# Reading an antibody interface on ribosomal protein bL27c

The starting design was an antibody Fv, modelled with its long CDR-H3 loop lying along a strand of the target, large ribosomal subunit protein bL27c. Every structure and binding outcome here came from computation, and nothing was measured.

Target sequence: MAHKKGSGSTKNGRDSRSKRLGIKKYGGQTVKSGNIIIRQRGMKFKAGLNTKSGKDDTLFATANGIVFFKKRKNKPTTVDIILS

Starting design: VH: QVQLVQSGAEVKKPGSSVKVSCKASGGTSRGFVIGWVRQAPGQGLEWVGSVLPVPNYANYARKFQGRVTITADKSSNIAYMELTSLRFEDTAVYYCARIKFSIDGGLLFYNHFSMEVWGQGTTVTVSS VL: QSALTQPPSASGSPGQSVTISCTGTYNDDEYENSVSWYQQHAGKVPKLMIFEDSKRPSGVPDRFSGSKSGNTASLTVSGLQAEDEADYYCSSSDDDTFGLVFGGGTKLTVL

Modelled complex:
Amino acid sequence: MAHKKGSGSTKNGRDSRSKRLGIKKYGGQTVKSGNIIIRQRGMKFKAGLNTKSGKDDTLFATANGIVFFKKRKNKPTTVDIILS
Amino acid sequence: QVQLVQSGAEVKKPGSSVKVSCKASGGTSRGFVIGWVRQAPGQGLEWVGSVLPVPNYANYARKFQGRVTITADKSSNIAYMELTSLRFEDTAVYYCARIKFSIDGGLLFYNHFSMEVWGQGTTVTVSS
Amino acid sequence: QSALTQPPSASGSPGQSVTISCTGTYNDDEYENSVSWYQQHAGKVPKLMIFEDSKRPSGVPDRFSGSKSGNTASLTVSGLQAEDEADYYCSSSDDDTFGLVFGGGTKLTVL
Repeated sequence: MAHKKGSGSTKNGRDSRSKRLGIKKYGGQTVKSGNIIIRQRGMKFKAGLNTKSGKDDTLFATANGIVFFKKRKNKPTTVDIILS
Repeated sequence: QVQLVQSGAEVKKPGSSVKVSCKASGGTSRGFVIGWVRQAPGQGLEWVGSVLPVPNYANYARKFQGRVTITADKSSNIAYMELTSLRFEDTAVYYCARIKFSIDGGLLFYNHFSMEVWGQGTTVTVSS
Repeated sequence: QSALTQPPSASGSPGQSVTISCTGTYNDDEYENSVSWYQQHAGKVPKLMIFEDSKRPSGVPDRFSGSKSGNTASLTVSGLQAEDEADYYCSSSDDDTFGLVFGGGTKLTVL
């Protein structure tokens, strides 16, 4: 196996260090459409109002506004963008 | 410090409407969300509703859905609560209050809140 | 819509502790609840005493404490003083509307 493919691009993206996971926009922060709110693996947070999940479970704002959260029992917290 | 000053008492007939105002003044009044609570004579507190500044996001109590409209005028820092099709049981003191959202771990939760600064109340009397 | 049950009255002598309960008939299986307590003296506006189950706003004496276990929240007033005589209301989140629901209130009498 091989091989070195990885070595040719040994700055390999599998490390994920250049795309650190976590909350990128906290509650009360202003966002614009397209801003990343949360980088995550799996649905630790769920997309809600004015948000969408991307192919890698990243949550993005789909409108300009303020980041709010909705706390759920035994289910992922939902991320909403509330227009200001 | 924020102060909330409400419009004066109103006497209304059944079937009519009332619109109560709540002006925020002092301190930083921009960006405040105002909630509404009423209290009928000799009774307890009852949630009426609030509106976050997201289109169609209102948390009106079920018994008021279809009869209440809560709005805010950001340019004047005045919130309004309008209640239509008034009935005798709508006689109450109507309070506005500033909503304080829960914060946990840097996360602001809009489905967890309390009411920290209260207006003086507006008495609405529905009589024929 | 959820209902919160409080005893209609409670009493204690100066210096004693009194606990007022607040029990929900519908625990939120979907959303976590957040309990607040309000004090209202006769003829006055309500005042926030406890938020987020147990936190006190600035200016509220530490003899007011809140707790929550399971389906029941409690407000404890220790070192009872005459000025503590008032109506006390609990509130919690309403799953249905994301607004609030209040308990029926407890009249606290200081003997």

Residues are numbered sequentially along each chain. Binder residues are marked heavy-chain or light-chain, and all others belong to the target.

Heavy-chain residues 107 to 110 covered a hydrophobic patch of Ile23, Phe45, Phe68 and Phe69, hydrogen bonding to the Phe69 backbone. CDR-H2 rested on Ile82 and Leu83, while CDR-L1 met the basic stretch from Lys70 to Lys75. This design was the first baseline, against which mutants were compared until one replaced it.

## 1. Heavy-chain 110, light-chain 28 and 30

Grafting heavy-chain Tyr110 to Phe, light-chain Asp28 to Phe and light-chain Glu30 to Tyr onto the baseline sharply loosened its predicted grip. No reliable pose emerged. The mutations removed the tyrosine hydroxyl that could bond to Asp80, along with the glutamate's salt bridges to Arg72 and Lys75. Trading acids for aromatics beside a basic loop may have been costly.

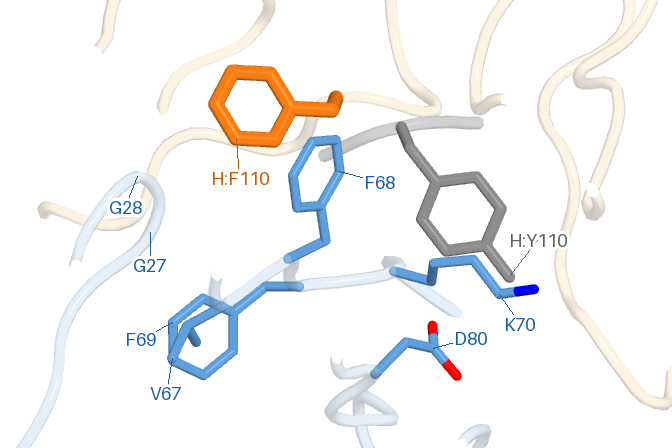
Heavy-chain Tyr110 to Phe near target Phe68, Phe69, Lys70 and Asp80, with the old side chain gray, the new one orange and the target blue. Each close-up shows one of several predicted models, with close polar atoms joined by dashes; the description keeps to bonds found in a majority of the models.

## 2. Heavy-chain 53, 107 and 110

The mutant with heavy-chain Pro53 to Phe, Leu107 to Met and Tyr110 to Ile was predicted to engage the target more strongly, and became the baseline. The isoleucine kept the Phe69 backbone bond and lay against Phe68 and Lys70, so the lost Asp80 bond appeared dispensable. The methionine covered the same patch as leucine, while the phenylalanine gave up proline's hold on Ile82 and Leu83. Light-chain Phe98 reached Phe68, but the contacts did not clearly explain the gain.

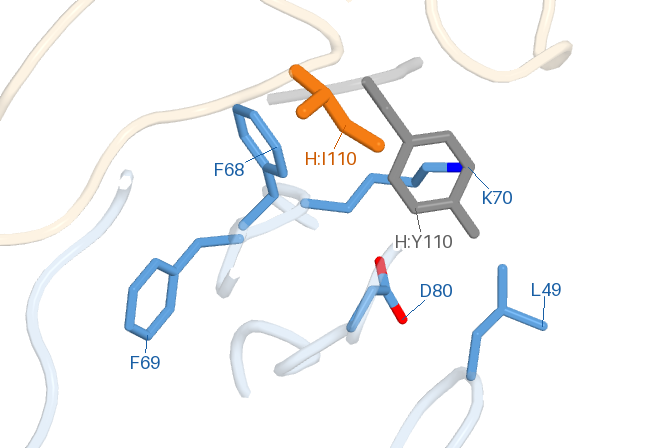
Heavy-chain Tyr110 to Ile beside target Phe68, Phe69, Lys70 and Asp80.

## 3. Heavy-chain 104, light-chain 28 and 29

With heavy-chain Asp104 to Pro and light-chain Asp28 and Asp29 each to Ile, the predicted complex was much looser. The model could not place this mutant confidently. Heavy-chain Asp104 had been paired with Arg17, whereas the light-chain aspartates had made little or no contact. Stripping negative charge near a basic target, or stiffening CDR-H3, could have been responsible.

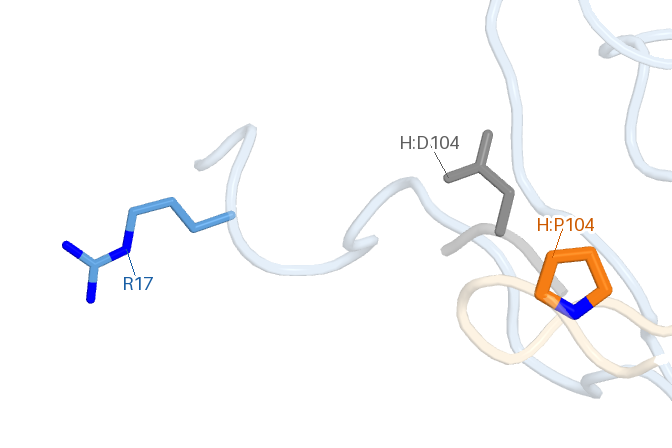
Heavy-chain Asp104 to Pro near target Arg17.

## 4. Heavy-chain 54, 57 and 111

Adding heavy-chain Val54 to Asn, Tyr57 to Asn and Asn111 to Trp greatly weakened the modelled grip. The tryptophan only grazed Lys70 and lost the original asparagine's hydrogen bond to the Lys71 backbone. In CDR-H2, the new asparagines scarcely engaged the target, and heavy-chain Pro55 left Ile66. Small polar groups probably made poor cover for that greasy surface.

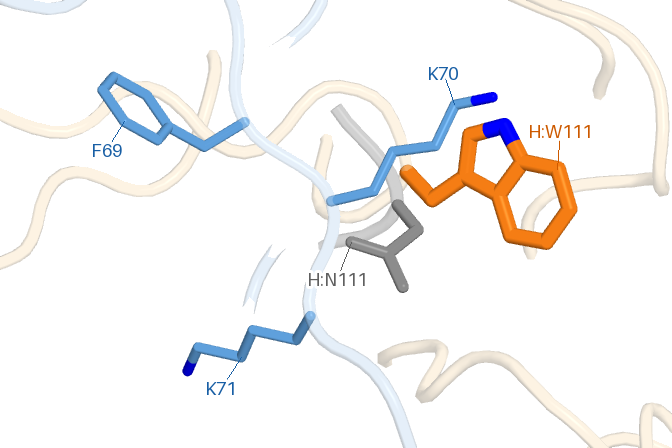
Heavy-chain Asn111 to Trp beside target Phe69, Lys70 and Lys71.

## 5. Heavy-chain 30, 106 and 111

The mutant carrying heavy-chain Arg30 to Ser, Gly106 to Arg and Asn111 to Leu was predicted to bind far less strongly, with no dependable pose. The glycine had bonded backbone to backbone with Gly27, and arginine there may have brought unwelcome bulk and positive charge. Leucine also lacked the amide that could bond to Lys71.

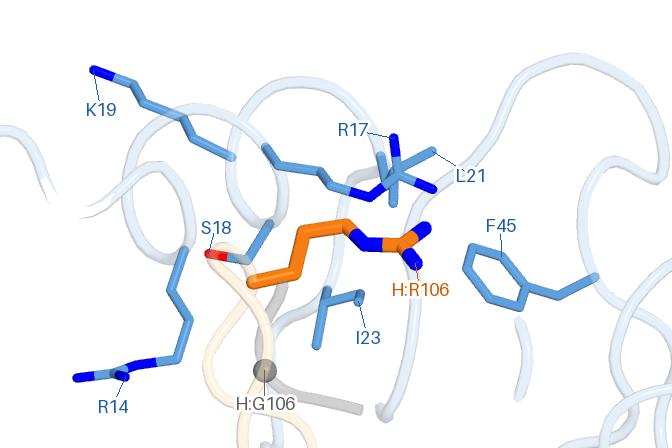
Heavy-chain Gly106 to Arg, laid onto the earlier design's pose, near target Arg17, Lys19, Ile23 and Phe45.

## 6. Heavy-chain 55, light-chain 94

The complex bearing heavy-chain Pro55 to Val and light-chain Asp94 to Thr was predicted to be much tighter, and both mutations entered the baseline. The valine kept contact with Ile66 and Leu83 but released Ser84. Nearby, heavy-chain Leu52 settled onto Ile66 and Ile82, and heavy-chain Val54 onto Ile66. Removing proline may have let CDR-H2 seat better. Light-chain residue 94 made no lasting contact in either form, though an indirect contribution remained possible.

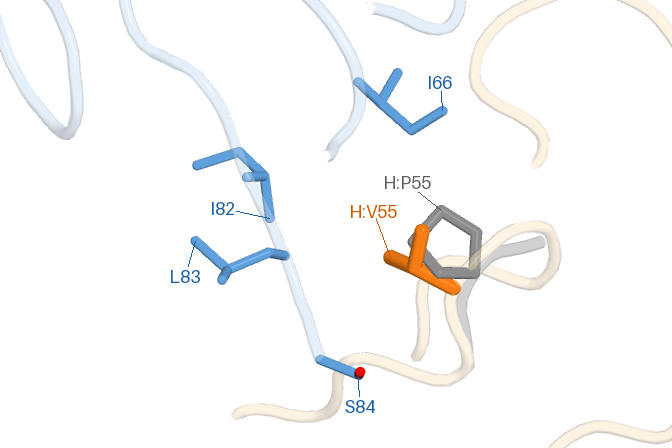
Heavy-chain Pro55 to Val among target Ile66, Ile82, Leu83 and Ser84.

## 7. Heavy-chain 57 and 107

Introducing heavy-chain Tyr57 to Ser and Met107 to Leu loosened the predicted grip. Leucine retained methionine's partners, Ile23, Phe45 and Phe69. Serine, however, only brushed Ile82 and Leu83, where the tyrosine had spread across both and reached Ser84. Losing that broad ring seemed the likelier cause.

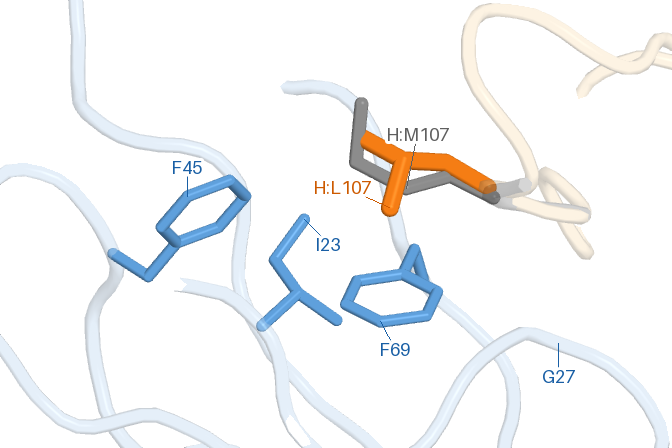
Heavy-chain Met107 to Leu against target Ile23, Phe45 and Phe69.

## 8. Heavy-chain 54 and 108, light-chain 98

The mutant combining heavy-chain Val54 to Leu, heavy-chain Leu108 to His and light-chain Phe98 to Tyr engaged the target far more weakly in the prediction. Histidine added a hydrogen bond to the Gly27 backbone but put a polar ring against Phe68, and the new tyrosine left Phe68 for Ile82. The larger leucine reached Thr30 while its CDR-H2 neighbours lost contacts with Ile66 and Leu83, which suggested crowding.

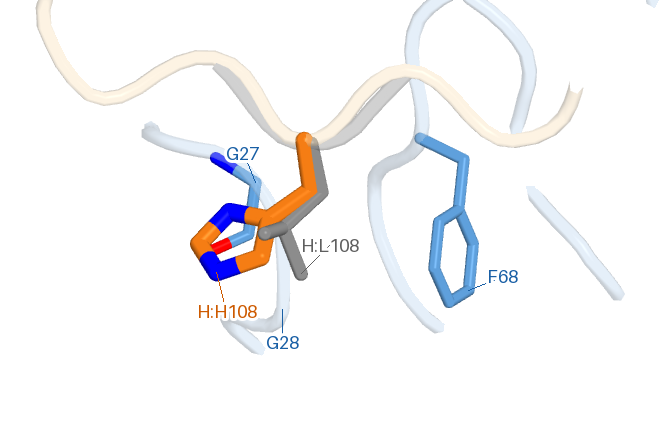
Heavy-chain Leu108 to His beside target Gly27, Gly28 and Phe68.

## 9. Heavy-chain 30, 31 and 54

With heavy-chain Arg30 to Asn, Gly31 to Ala and Val54 to Ala, the modelled complex was tighter, and all three were carried forward. Arginine had bonded to Gly27 and leaned on Gly28. The shorter asparagine hydrogen bonded to Thr30 and the Gly28 backbone while touching Ile66. Heavy-chain Ala31 added a methyl against Phe68, and heavy-chain Ala54 still reached Ile66. Compact side chains appeared to suit this corner.

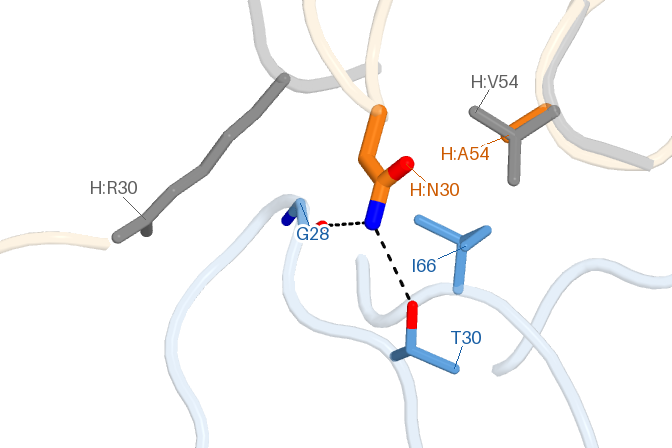
Heavy-chain Arg30 to Asn and Val54 to Ala near target Gly28, Thr30 and Ile66, with the old binder laid onto the new pose.

## 10. Heavy-chain 108 and 109

Grafting heavy-chain Leu108 to Phe and Phe109 to Trp onto the baseline weakened its predicted hold. The phenylalanine kept leucine's contacts, and the tryptophan added Lys70 and Thr77 to Phe69 and Lys71. Wider contact evidently did not guarantee a better fit, and the contacts left the decline unexplained.

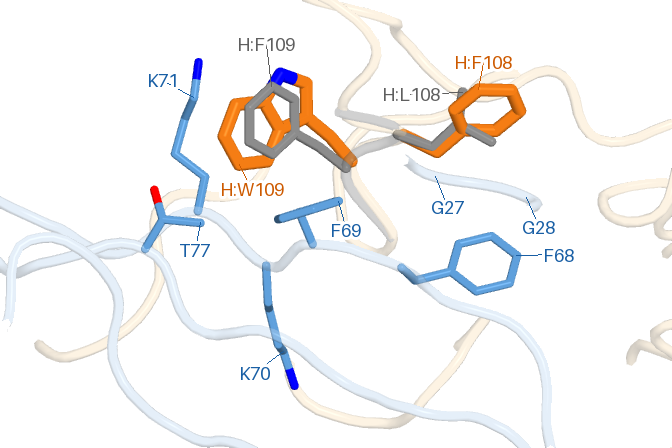
Heavy-chain Leu108 to Phe and Phe109 to Trp along target Gly27, Phe68, Phe69, Lys70, Lys71 and Thr77.

## 11. Heavy-chain 30 and 57

The mutant with heavy-chain Asn30 to Asp and Tyr57 to Glu was predicted to bind less strongly. Aspartate kept the Thr30 bond but lost Gly28 and Ile66, plausibly because it lacked asparagine's hydrogen bond donor. Glutamate touched only Ile82, releasing Leu83 and Ser84. Acids seemed ill suited to this uncharged part of the target.

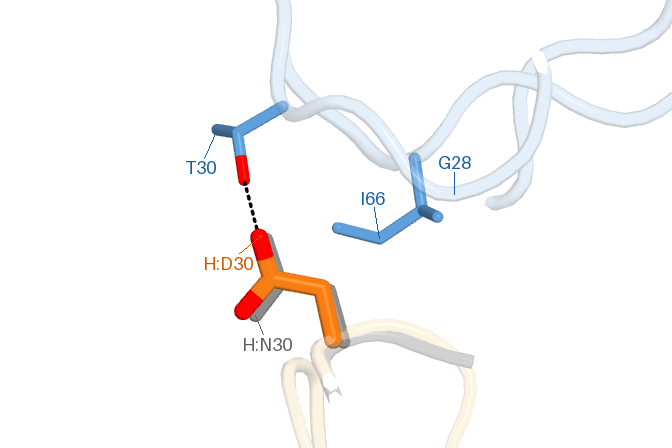
Heavy-chain Asn30 to Asp beside target Gly28, Thr30 and Ile66.

## 12. Heavy-chain 30 and 108

The complex bearing heavy-chain Asn30 to Arg and Leu108 to Pro was likely far looser, according to the model. Arginine merely skimmed Gly28 and Gln29, losing asparagine's hydrogen bonds. Proline preserved the Phe69 backbone bond but no longer covered Phe68. Gains elsewhere, including a salt bridge from heavy-chain Asp104 to Lys71, apparently could not compensate.

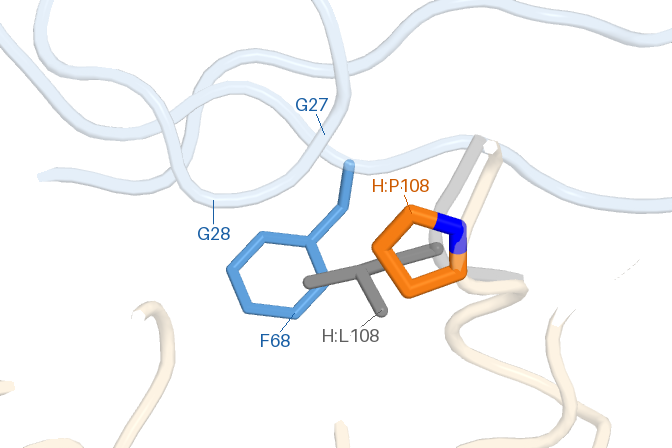
Heavy-chain Leu108 to Pro near target Gly27, Gly28 and Phe68.

## 13. Heavy-chain 101, light-chain 97

Adding heavy-chain Phe101 to Tyr and light-chain Thr97 to Pro left the predicted grip about unchanged, so the baseline stayed. Tyrosine met Phe68 just as phenylalanine had. Proline pressed on Ile82, which threonine had only grazed, but heavy-chain Ile110 left that residue and heavy-chain Leu52 left Ile66. Gains and losses may have cancelled.

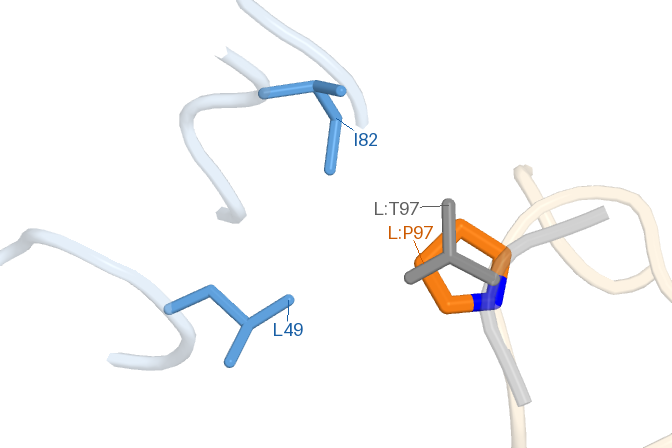
Light-chain Thr97 to Pro beside target Leu49 and Ile82.

## 14. Heavy-chain 107 and 109

The mutant with heavy-chain Met107 to Leu and Phe109 to Tyr was predicted to bind about as strongly as the baseline, and was not kept. Leucine held Phe45 and Phe69 but missed Ile23, while tyrosine preserved the contacts with Phe69 and Lys71. This tolerance of leucine supported the inference that serine had caused the decline in mutant 7.

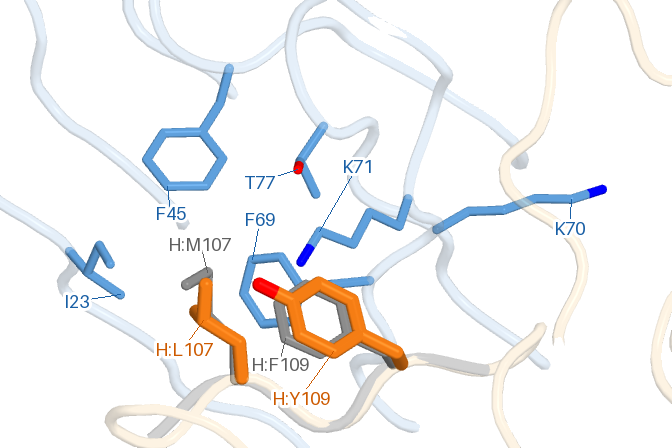
Heavy-chain Met107 to Leu and Phe109 to Tyr near target Ile23, Phe45, Phe69 and Lys71.

## 15. Heavy-chain 52, light-chain 31

With heavy-chain Leu52 to Tyr and light-chain Tyr31 to Arg, the computed complex was much looser. Leucine had nestled among Ile66, Phe68 and Ile82. Tyrosine reached only Ile66, and neighbouring contacts, including the Thr30 hydrogen bond, fell away, perhaps through crowding. Arginine made only glancing contact where the light-chain tyrosine had lain against Lys70 and Arg72, and like charges may have repelled.

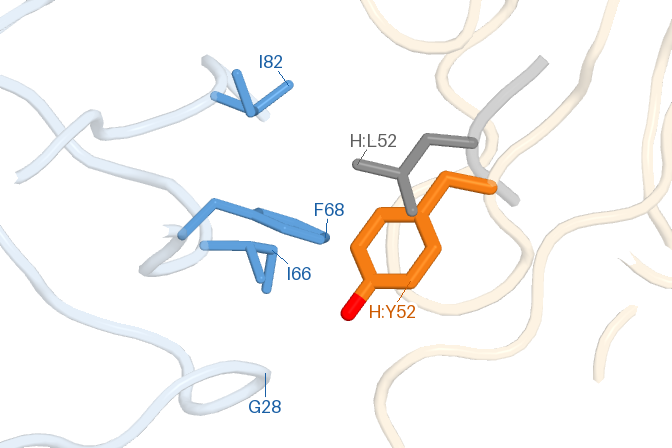
Heavy-chain Leu52 to Tyr among target Ile66, Phe68 and Ile82.

## What this target wants

The best design was mutant 9, which had a confidently modelled interface and was predicted to bind far better than the start. It accumulated heavy-chain Asn30, Ala31, Phe53, Ala54, Val55, Met107 and Ile110, plus light-chain Thr94.

Final design: VH: QVQLVQSGAEVKKPGSSVKVSCKASGGTSNAFVIGWVRQAPGQGLEWVGSVLFAVNYANYARKFQGRVTITADKSSNIAYMELTSLRFEDTAVYYCARIKFSIDGGMLFINHFSMEVWGQGTTVTVSS VL: QSALTQPPSASGSPGQSVTISCTGTYNDDEYENSVSWYQQHAGKVPKLMIFEDSKRPSGVPDRFSGSKSGNTASLTVSGLQAEDEADYYCSSSTDDTFGLVFGGGTKLTVL

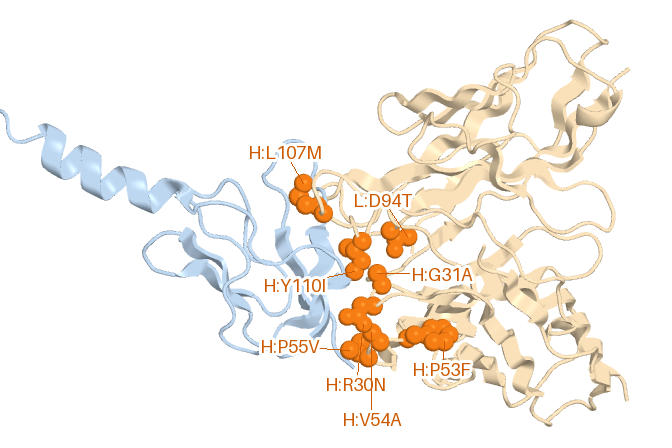
The whole final complex, with the target pale blue, the binder pale orange and side chains that differ from the start as orange spheres.

Because mutations always came in groups, individual preferences remain inferences. The predictions favor a hydrophobic CDR-H3 with backbone bonds to Gly27 and Phe69. On the heavy chain, that means glycine at 106, methionine or leucine at 107, leucine at 108, phenylalanine or tyrosine at 101 and 109, and isoleucine at 110.

Around Ile66, Phe68, Ile82 and Leu83, they favor compact heavy-chain Ala31, Leu52, Ala54 and Val55, flanked by the broad ring of Tyr57. The polar anchors are heavy-chain Asn30, facing Gly28 and Thr30, and heavy-chain Asn111, facing the Lys71 backbone. The basic stretch from Lys70 to Lys73 suits light-chain Glu30, Tyr31 and Glu32.

The predictions argue against removing acids or adding arginine near the target's basic loops, placing small polar or charged groups on its hydrophobic surface, and adding bulk at heavy-chain 52, 54 or 108.